Scientist: This site on a FERM domain-containing protein is mostly strands and loops, with hydrophobic side chains lying among polar and charged ones. How does a helical minibinder cover the former without stranding the latter?

The target is: MEQAKLRFLKIIYEWPTFGSTFFEVKQTTEPTYPDIILIGINKQGVNILHPQTKDVLATHEFSELSNWSSGNTYFHLTIGNIMRKTKLLCETSQGYKMDDLITSYTDYIRNSTMKEKEREKFIL

The starting binder is: SEESEEDEEEEIEIVLDIFDILSELRGLLRRGGASDSVIRLVDDSMDRAFAAFDDPEEVQRIAEEAIREVRRRLRN

The predicted pose of the binder on its target:
């Protein structure tokens, strides 16, 4: 009974990562995370995972991302607001791919939101 | 070392703030129609700043030079 509950909770907890593209990166800017982390990017957001256990360390919706950028050897990500921020500056060769993926999802969400506001305008 | 853990955390935060600033500058420049050469200046500066990550004074120097050079190029 207890083991079944734990497996069920683990399955539910891991669901936010469904359909993710995963990137293994090195970072030392968030001291509560290990030096090597997995960053999973999907339609729902950005998930931070432990590289060995695959435990989800954090889950973030795209609306929580305030800033990101990329270069040949790095990926930069700021999450949260002035009261609670997580800042990652990661060593990776895949920074441009991470940037493109996040930008594509955020643009898609922005366009979908604007369509909903346009429909609401025409209700009257 | 001469630095405490508290000072080291402040130095990392300075570097992170500089990356936030440069990233925002890059976005403003791109939306404002800046030339590819100006955008590349910022990109190259951010690559160099990352390579100097452990030296916050060098990161700050790189950022200040980049901003100064962007201002110079935009005046013309």
């Amino acid at each position: 009974m207890e083991q079944a509950k734990l497996r069920f909770l683990k399955i539910i907890y891991e669901w936010p990562t469904f359909g993710s593209t995963f990137f293994e990166v090195k970072q030392t800017t968030e001291p509560t995370y290990p030096d090597i982390i997995l960053i999973g990017i999907n339609k729902q957001g950005v998930n931070i995972l432990h590289p060995q256990t695959k435990d989800v360390l954090a889950t973030h919706e795209f609306s929580e991302l305030s800033n990101w950028s990329s270069g040949n050897t790095y990926f930069h990500l700021t999450i949260g607001n002035i009261m609670r921020k997580t800042k990652l500056l990661c060593e990776t060769s895949q920074g441009y791919k991470m940037d493109d993926l996040i930008t594509s999802y955020t643009d898609y969400i922005r366009n979908s939101t604007m369509k909903e506001k346009e429909r609401e305008k025409f209700i009257l | 070392s001469e630095e405490s853990e508290e000072d080291e955390e402040e130095e990392i935060e300075i570097v992170l703030d500089i990356f936030d600033i440069l990233s925002e500058l890059r976005g403003l420049l791109r939306r404002g129609g800046a030339s590819d050469s100006v955008i590349r200046l910022v990109d190259d500066s951010m690559d160099r700043a990352f390579a100097a990550f452990d030296d916050p004074e060098e990161v700050q120097r790189i950022a200040e030079e980049a901003i100064r050079e962007v201002r110079r190029r935009l005046r013309n």

Colleague: Every structure and binding outcome here is computed, not measured. The binder's first helix sets Leu16 and Phe19 against the target's strands, with Asp20 among polar groups. Its second helix contributes Met46, Asp47 and Phe50. Each variant mutates the working design, the best binder so far.

Scientist: With Leu16His+Phe19Ser+Asp47Thr, is predicted binding tightened or loosened?

Colleague: Greatly loosened, with no reliable pose. Leu16 rested against target Thr29 and Lys87, Phe19 covered Tyr74, His76 and Leu89, and Asp47 hydrogen-bonded to Asn72. Making two hydrophobic contacts polar could be the cost.

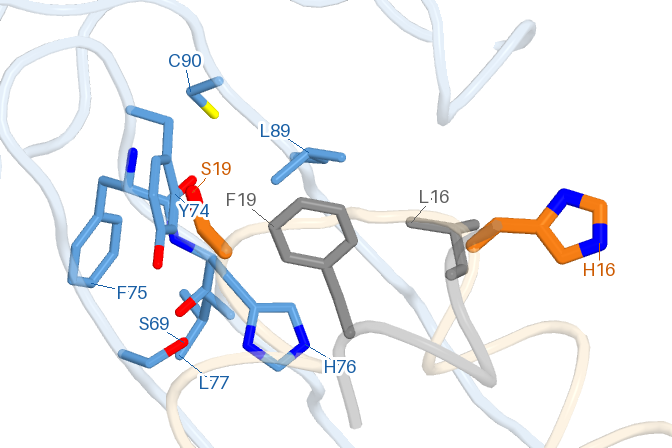
Leu16His and Phe19Ser overlaid on the earlier pose near target Tyr74, His76 and Leu89, with old side chains gray, new ones orange and target residues blue. Each close-up shows one of several predicted models, with close polar atoms joined by dashes; the discussion ignores those that don't recur across predictions.

Scientist: After Ile18Val+Gly27Arg+Asp47Glu, how well should it bind?

Colleague: Probably better, so this becomes the working design. Arg27 adds a hydrogen bond to target Asn67, while binder Ser23 trades Asn67 and Trp68 for His76. Glu47, one carbon longer, keeps the bond to the target's Asn72 backbone, gains one to Thr73 and lies against Gly71 and Tyr74. Val18 has no lasting contact. Either new reach might help.

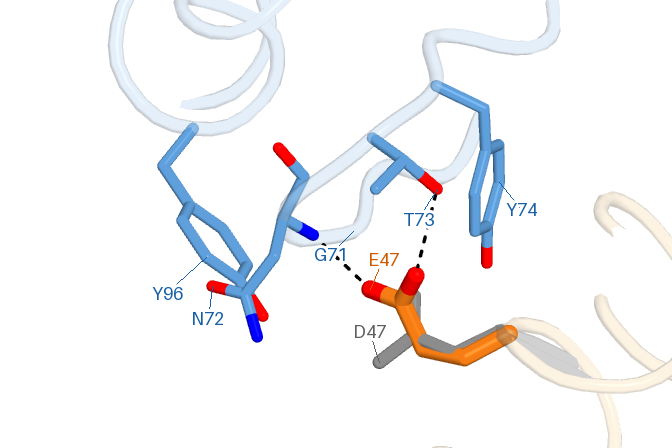
Asp47Glu beside target Gly71, Asn72, Thr73 and Tyr74.

Scientist: Does Glu13Ala+Asp17Glu+Arg27Asp make the modelled binder less effective?

Colleague: Yes, less effective. Glu17 preserves a salt bridge to target Lys87, but Ala13 gives one up, and Asp27 loses the bond to Asn67. Either loss could matter.

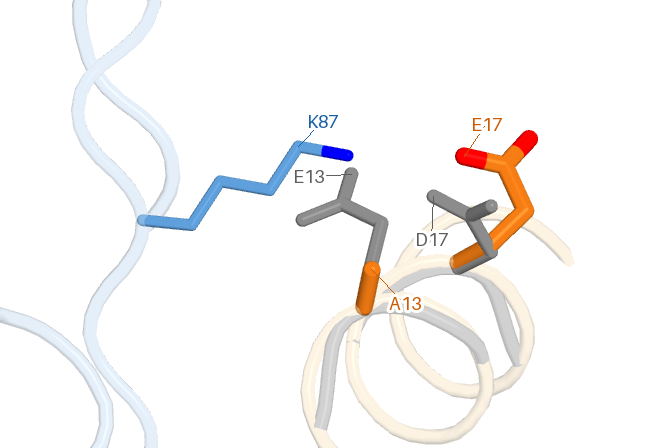
Asp17Glu and Glu13Ala near target Lys87, with the old binder overlaid on the new pose.

Scientist: Imagine the working design with Leu16Ala+Asp20Gln+Phe50Trp. How would its predicted affinity compare?

Colleague: Much lower, and its placement is uncertain. Asp20 hydrogen-bonded to target Asn67, His76 and Thr78 and paired with Lys87; glutamine is longer and uncharged. Alanine shrinks position 16, while tryptophan enlarges a ring that lay across target Tyr74 and Leu89. The effects cannot be separated.

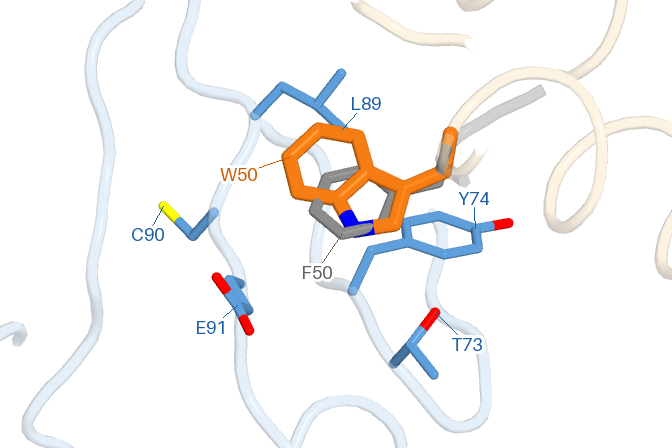
Phe50Trp overlaid on the earlier pose near target Tyr74, Leu89 and Glu91.

Scientist: Does Arg27His+Glu47Ile+Phe50Ile tighten or loosen predicted binding?

Colleague: It loosens it sharply, leaving no convincing complex. Isoleucine cannot make Glu47's side-chain hydrogen bonds or offer Phe50's flat face, and histidine may fall short of target Asn67.

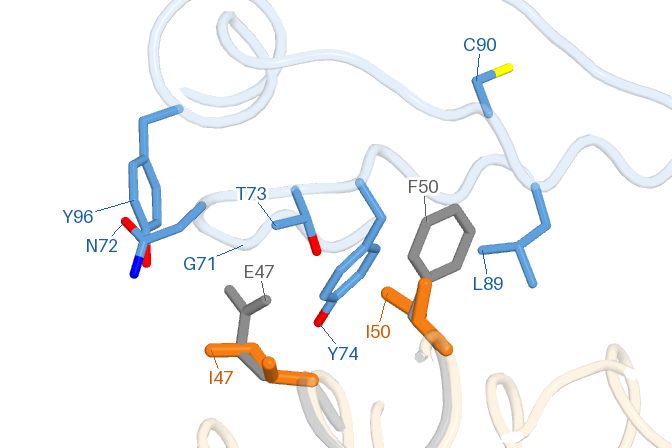
Phe50Ile and Glu47Ile overlaid on the earlier pose near target Asn72, Tyr74 and Leu89.

Scientist: How well is Leu16Tyr+Phe19Leu+Phe50Trp expected to bind?

Colleague: About as well as before, so the working design stays. Tyr16 leaves target Thr29, spreads over His76, Lys87, Leu88 and Leu89, and hydrogen-bonds to Thr78. Leu19 retains Tyr74 and Leu89, as does Trp50, which also bonds to Thr73. Binder Asp17 and Asp20 lose their salt bridges to Lys87, so gains may offset losses. Tryptophan can evidently fit in this company.

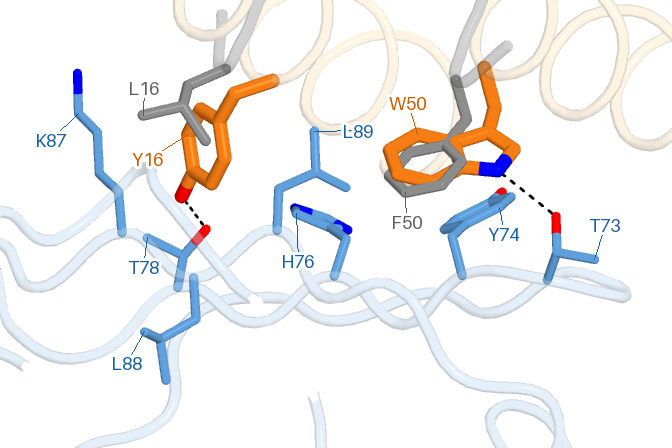
Phe50Trp and Leu16Tyr with target Thr73, Tyr74, Thr78 and Leu89.

Scientist: Is the binder predicted to be less effective with Leu16His+Asp20Gly+Phe50Met?

Colleague: Yes, far less, with no dependable pose. Glycine removes the side chain that bonded to target Asn67, His76 and Thr78, and tends to destabilize helices. Histidine and methionine also alter two hydrophobic contacts, so blame may be shared.

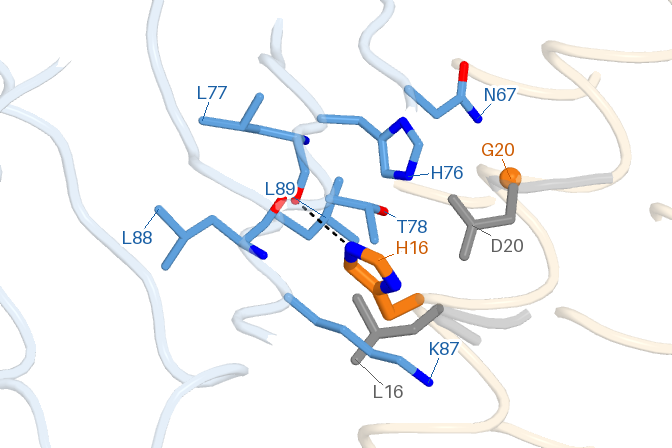
Leu16His and Asp20Gly near target Asn67, His76, Thr78 and Lys87.

Scientist: Suppose only Glu13Asp+Met46Trp differs. How does computed affinity compare?

Colleague: It is far lower, and the binder finds no clear seat. Met46 lay against target Tyr74, where a rigid indole may be too bulky. Aspartate also shortens the reach that let Glu13 pair with Lys87.

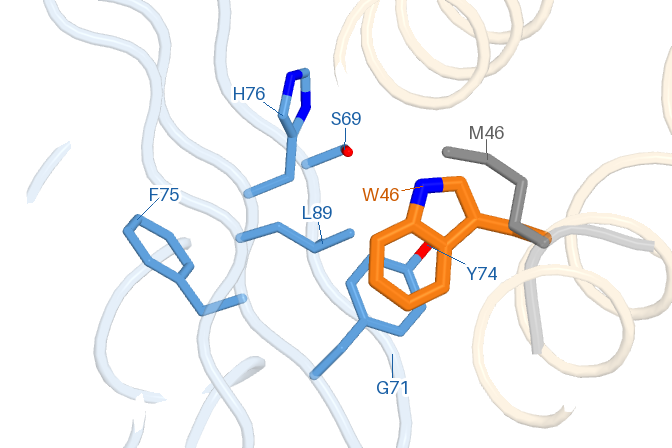
Met46Trp overlaid on the earlier pose near target Ser69, Tyr74 and His76.

Scientist: With Asp17Ile+Glu47Arg+Phe53Lys, is modelled binding tighter or looser?

Colleague: Much looser, without a trustworthy pose. Isoleucine cannot pair with target Lys87, and lysine replaces a ring that touched Thr29 and Leu89. Arginine puts a hydrogen-bond donor where Glu47 offered acceptors to the target's Asn72 and Thr73, a plausible mismatch.

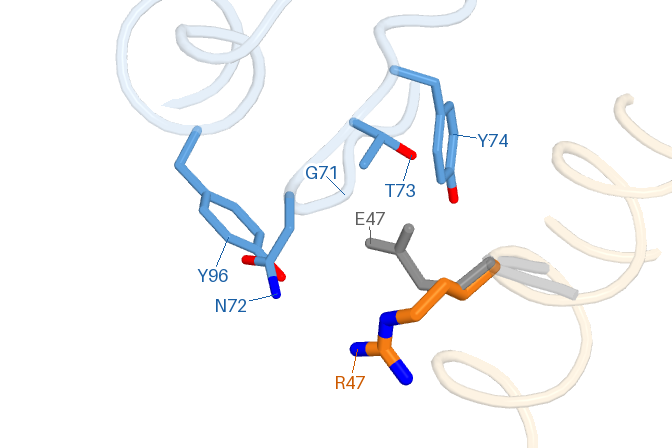
Glu47Arg beside target Asn72, Thr73 and Tyr74.

Scientist: After Glu13Leu+Asp20Phe+Phe50Ala, what binding is expected?

Colleague: Far weaker than before, with the complex unresolved. Both acids had paired with target Lys87. Phe20 brings a nonpolar ring to a polar cluster, while Ala50 would probably leave target Tyr74 and Leu89 poorly covered.

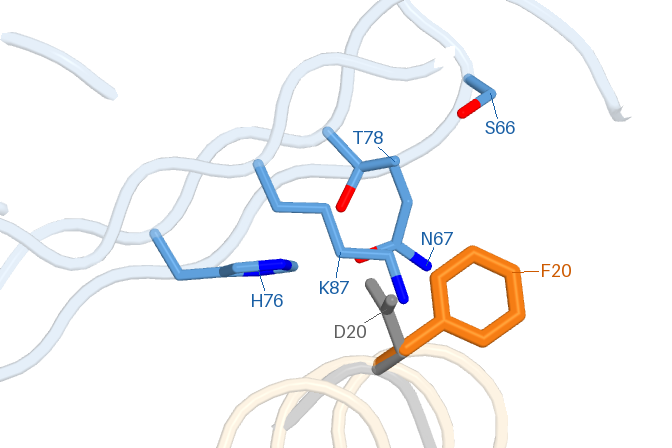
Asp20Phe near target Asn67, His76, Thr78 and Lys87.

Scientist: Does Val15Thr+Arg27Tyr+Glu47Lys reduce predicted effectiveness?

Colleague: Yes, greatly, and no pose is convincing. Val15 only grazed target Leu89, so I suspect the others more: tyrosine may not reproduce Arg27's bond to Asn67, and lysine reverses the charge facing the Asn72 loop.

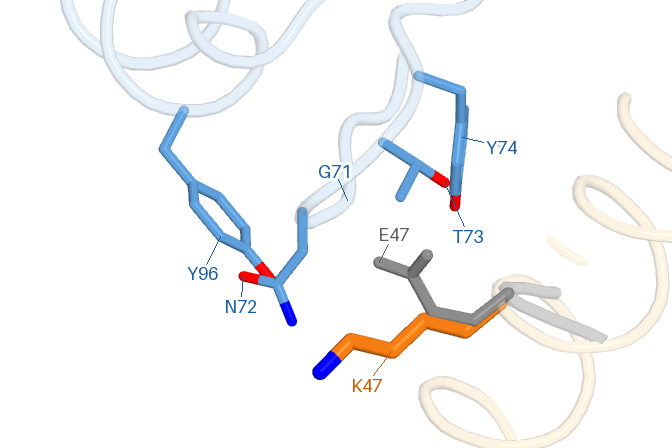
Glu47Lys overlaid on the earlier pose near target Asn72, Thr73 and Tyr74.

Scientist: Picture a version with Ser23Ala+Glu64Arg. How would its affinity compare in the model?

Colleague: Higher, and it becomes the working design. Ser23 hydrogen-bonded to target Ser69 and His76, whereas Ala23 just brushes them. Arg64, on the binder's third helix, makes no steady contact. The contacts don't explain the gain, though alanine may favor the helix.

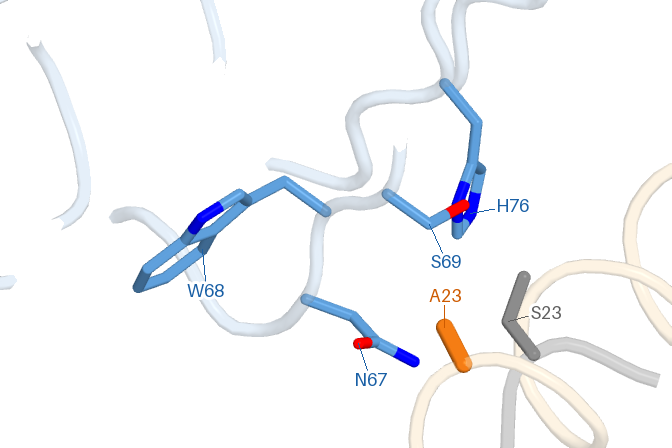
Ser23Ala beside target Asn67, Trp68, Ser69 and His76.

Scientist: Should Asp17Ala+Asp20Asn+Arg31Tyr tighten or loosen binding?

Colleague: Loosen it greatly, by the look of the prediction. Asn20 still hydrogen-bonds to target Asn67, His76 and Thr78, but positions 17 and 20 both lose their salt bridges to Lys87. Position 31 has no steady contact either way. Lost charge pairing may hurt here because nothing compensates, as Tyr16 perhaps did earlier.

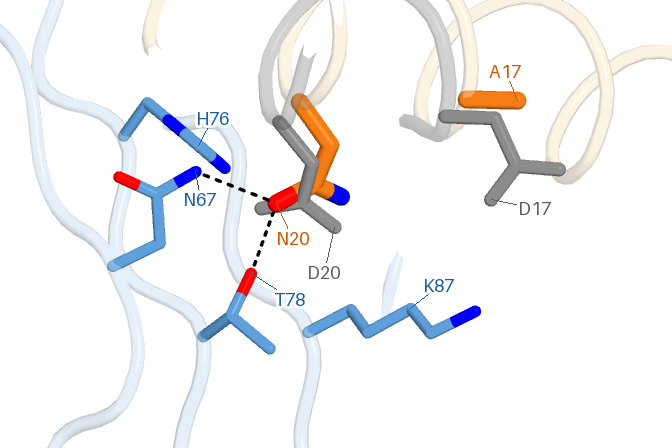
Asp20Asn and Asp17Ala near target Asn67, His76, Thr78 and Lys87.

Scientist: How well should the binder bind after Ile12Thr+Ala23Arg+Glu47Arg?

Colleague: Probably far less well; it cannot be placed with confidence. Threonine trims Ile12's contact with target Thr29, arginine may crowd the space Ala23 occupied, and Glu47's acceptors again disappear from beside the target loop.

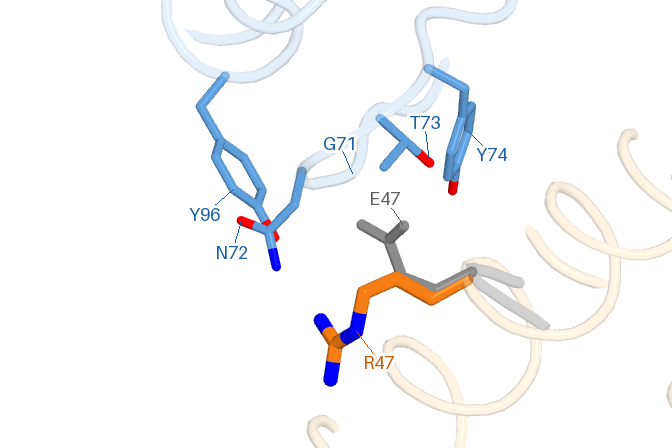
Glu47Arg overlaid on the earlier pose near target Asn72, Thr73 and Tyr74.

Scientist: Does Glu9Arg+Glu24Asp+Gly32Gln make it less effective in the predictions?

Colleague: No, more effective, so all three enter the working design. Glu24 only skimmed target Asn67, while the shorter Asp24 hydrogen-bonds to it. Positions 9 and 32 have no steady target contact, though replacing glycine could firm up the helix. None is tested alone.

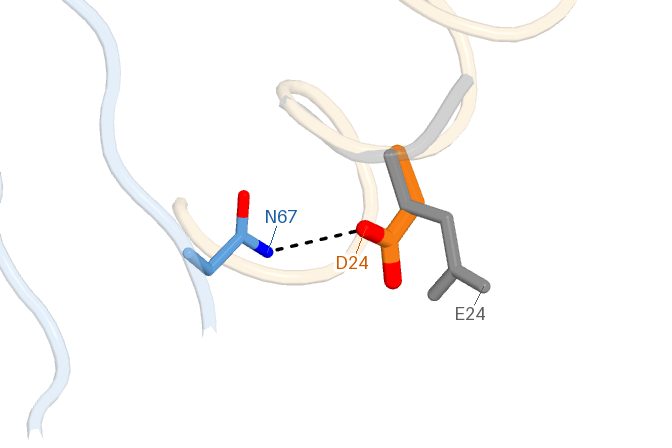
Glu24Asp beside target Asn67.

Scientist: Take a version with Asp20Arg+Ala23Gly+Glu47Tyr. How does its predicted affinity compare?

Colleague: Far lower, with no settled pose. Arg20 would bring positive charge toward target Lys87, glycine may loosen the helix, and tyrosine replaces the carboxylate bonded to Asn72 and Thr73.

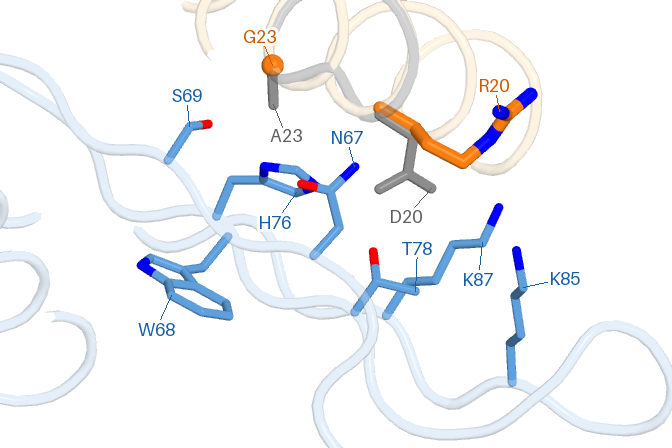
Asp20Arg and Ala23Gly overlaid on the earlier pose near target Asn67, His76 and Lys87.

Scientist: With Glu13Ala+Phe53Arg+Val70Ala, is computed binding tightened or loosened?

Colleague: Tightened, making this the working design. In a binder loop, position 53 exchanges contact with target Thr29 and Leu89 for a salt bridge to Glu91, a plausible gain. Position 70 has no steady contact. Ala13 again gives up Lys87, so that bridge seems dispensable, shifting suspicion for the earlier Glu13Ala variant toward Arg27Asp.

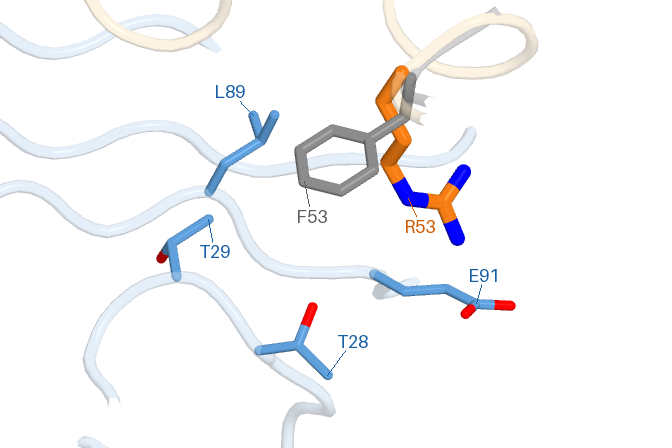
Phe53Arg near target Thr29, Leu89 and Glu91.

Scientist: After Phe19His+Asp20Glu+Glu47Ser, how good is predicted binding?

Colleague: Much poorer. His19 keeps the same neighbors, but is more polar. Glu20 retains the hydrogen bonds yet loses the salt bridge to target Lys87, and Ser47 no longer bonds to Asn72 or Thr73. Binder Leu16 also slips off target Leu89. New contacts from Arg27 and Met46 apparently don't compensate.

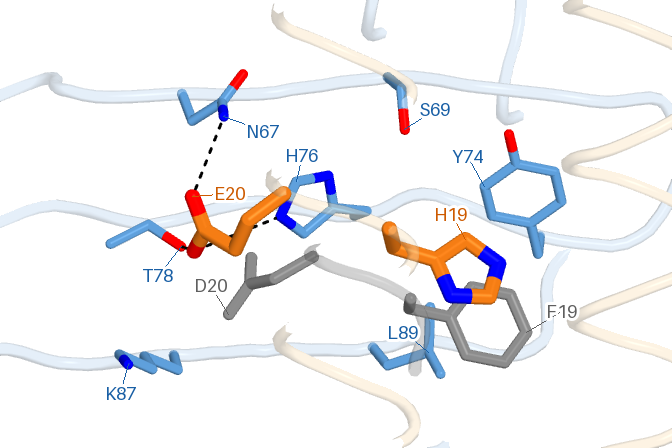
Asp20Glu and Phe19His with target Asn67, Tyr74, His76 and Lys87.

Scientist: Would Leu25Phe+Asp36Pro+Ser45Ala leave the modelled binder less effective?

Colleague: No, about equally effective, and the working design stands. None of these positions steadily touches the target before or after, which fits the outcome.

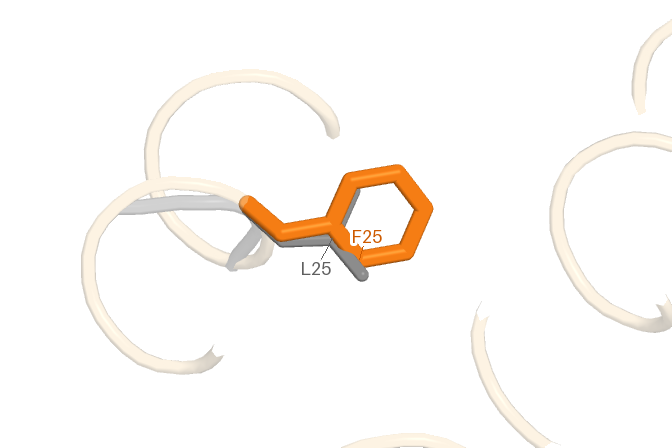
Leu25Phe, with no target residue close enough to be drawn.

Scientist: Which design is best overall?

Colleague: The one carrying Ile18Val+Gly27Arg+Asp47Glu, Ser23Ala+Glu64Arg, Glu9Arg+Glu24Asp+Gly32Gln and Glu13Ala+Phe53Arg+Val70Ala. It is predicted to bind far better than the start, with a confidently modelled interface.

Its sequence is: SEESEEDEREEIAIVLDVFDILADLRRLLRRQGASDSVIRLVDDSMERAFAARDDPEEVQRIAREAIREARRRLRN

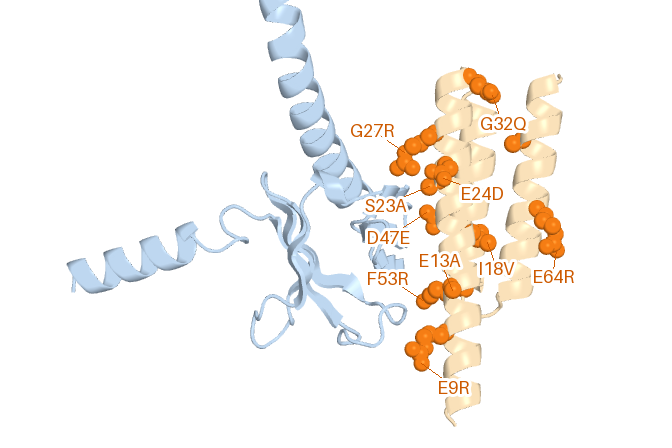
The final complex, target pale blue and binder pale orange, with side chains that differ from the start as orange spheres.

Scientist: What does this target want from a binder?

Colleague: The predictions favor large hydrophobic side chains at binder positions 16, 19 and 50, covering the target's strands around Tyr74 and Leu89. Leucine, phenylalanine and phenylalanine serve, as do tyrosine, leucine and tryptophan together. Ile12 and Met46 add flanking contacts.

Around that core, they favor Asp20 among target Asn67, His76, Thr78 and Lys87, with Asp17 also pairing with Lys87. They favor Glu47 at the Asn72 loop, Asp24 and Arg27 toward Asn67, a small alanine at 23, and Arg53 opposite Glu91.

They argue against replacing Asp20, putting basic, nonpolar or short neutral side chains at 47, crowding 23 or 46, and making the core small or polar. Since the mutations always come in groups, each single-position preference remains an inference.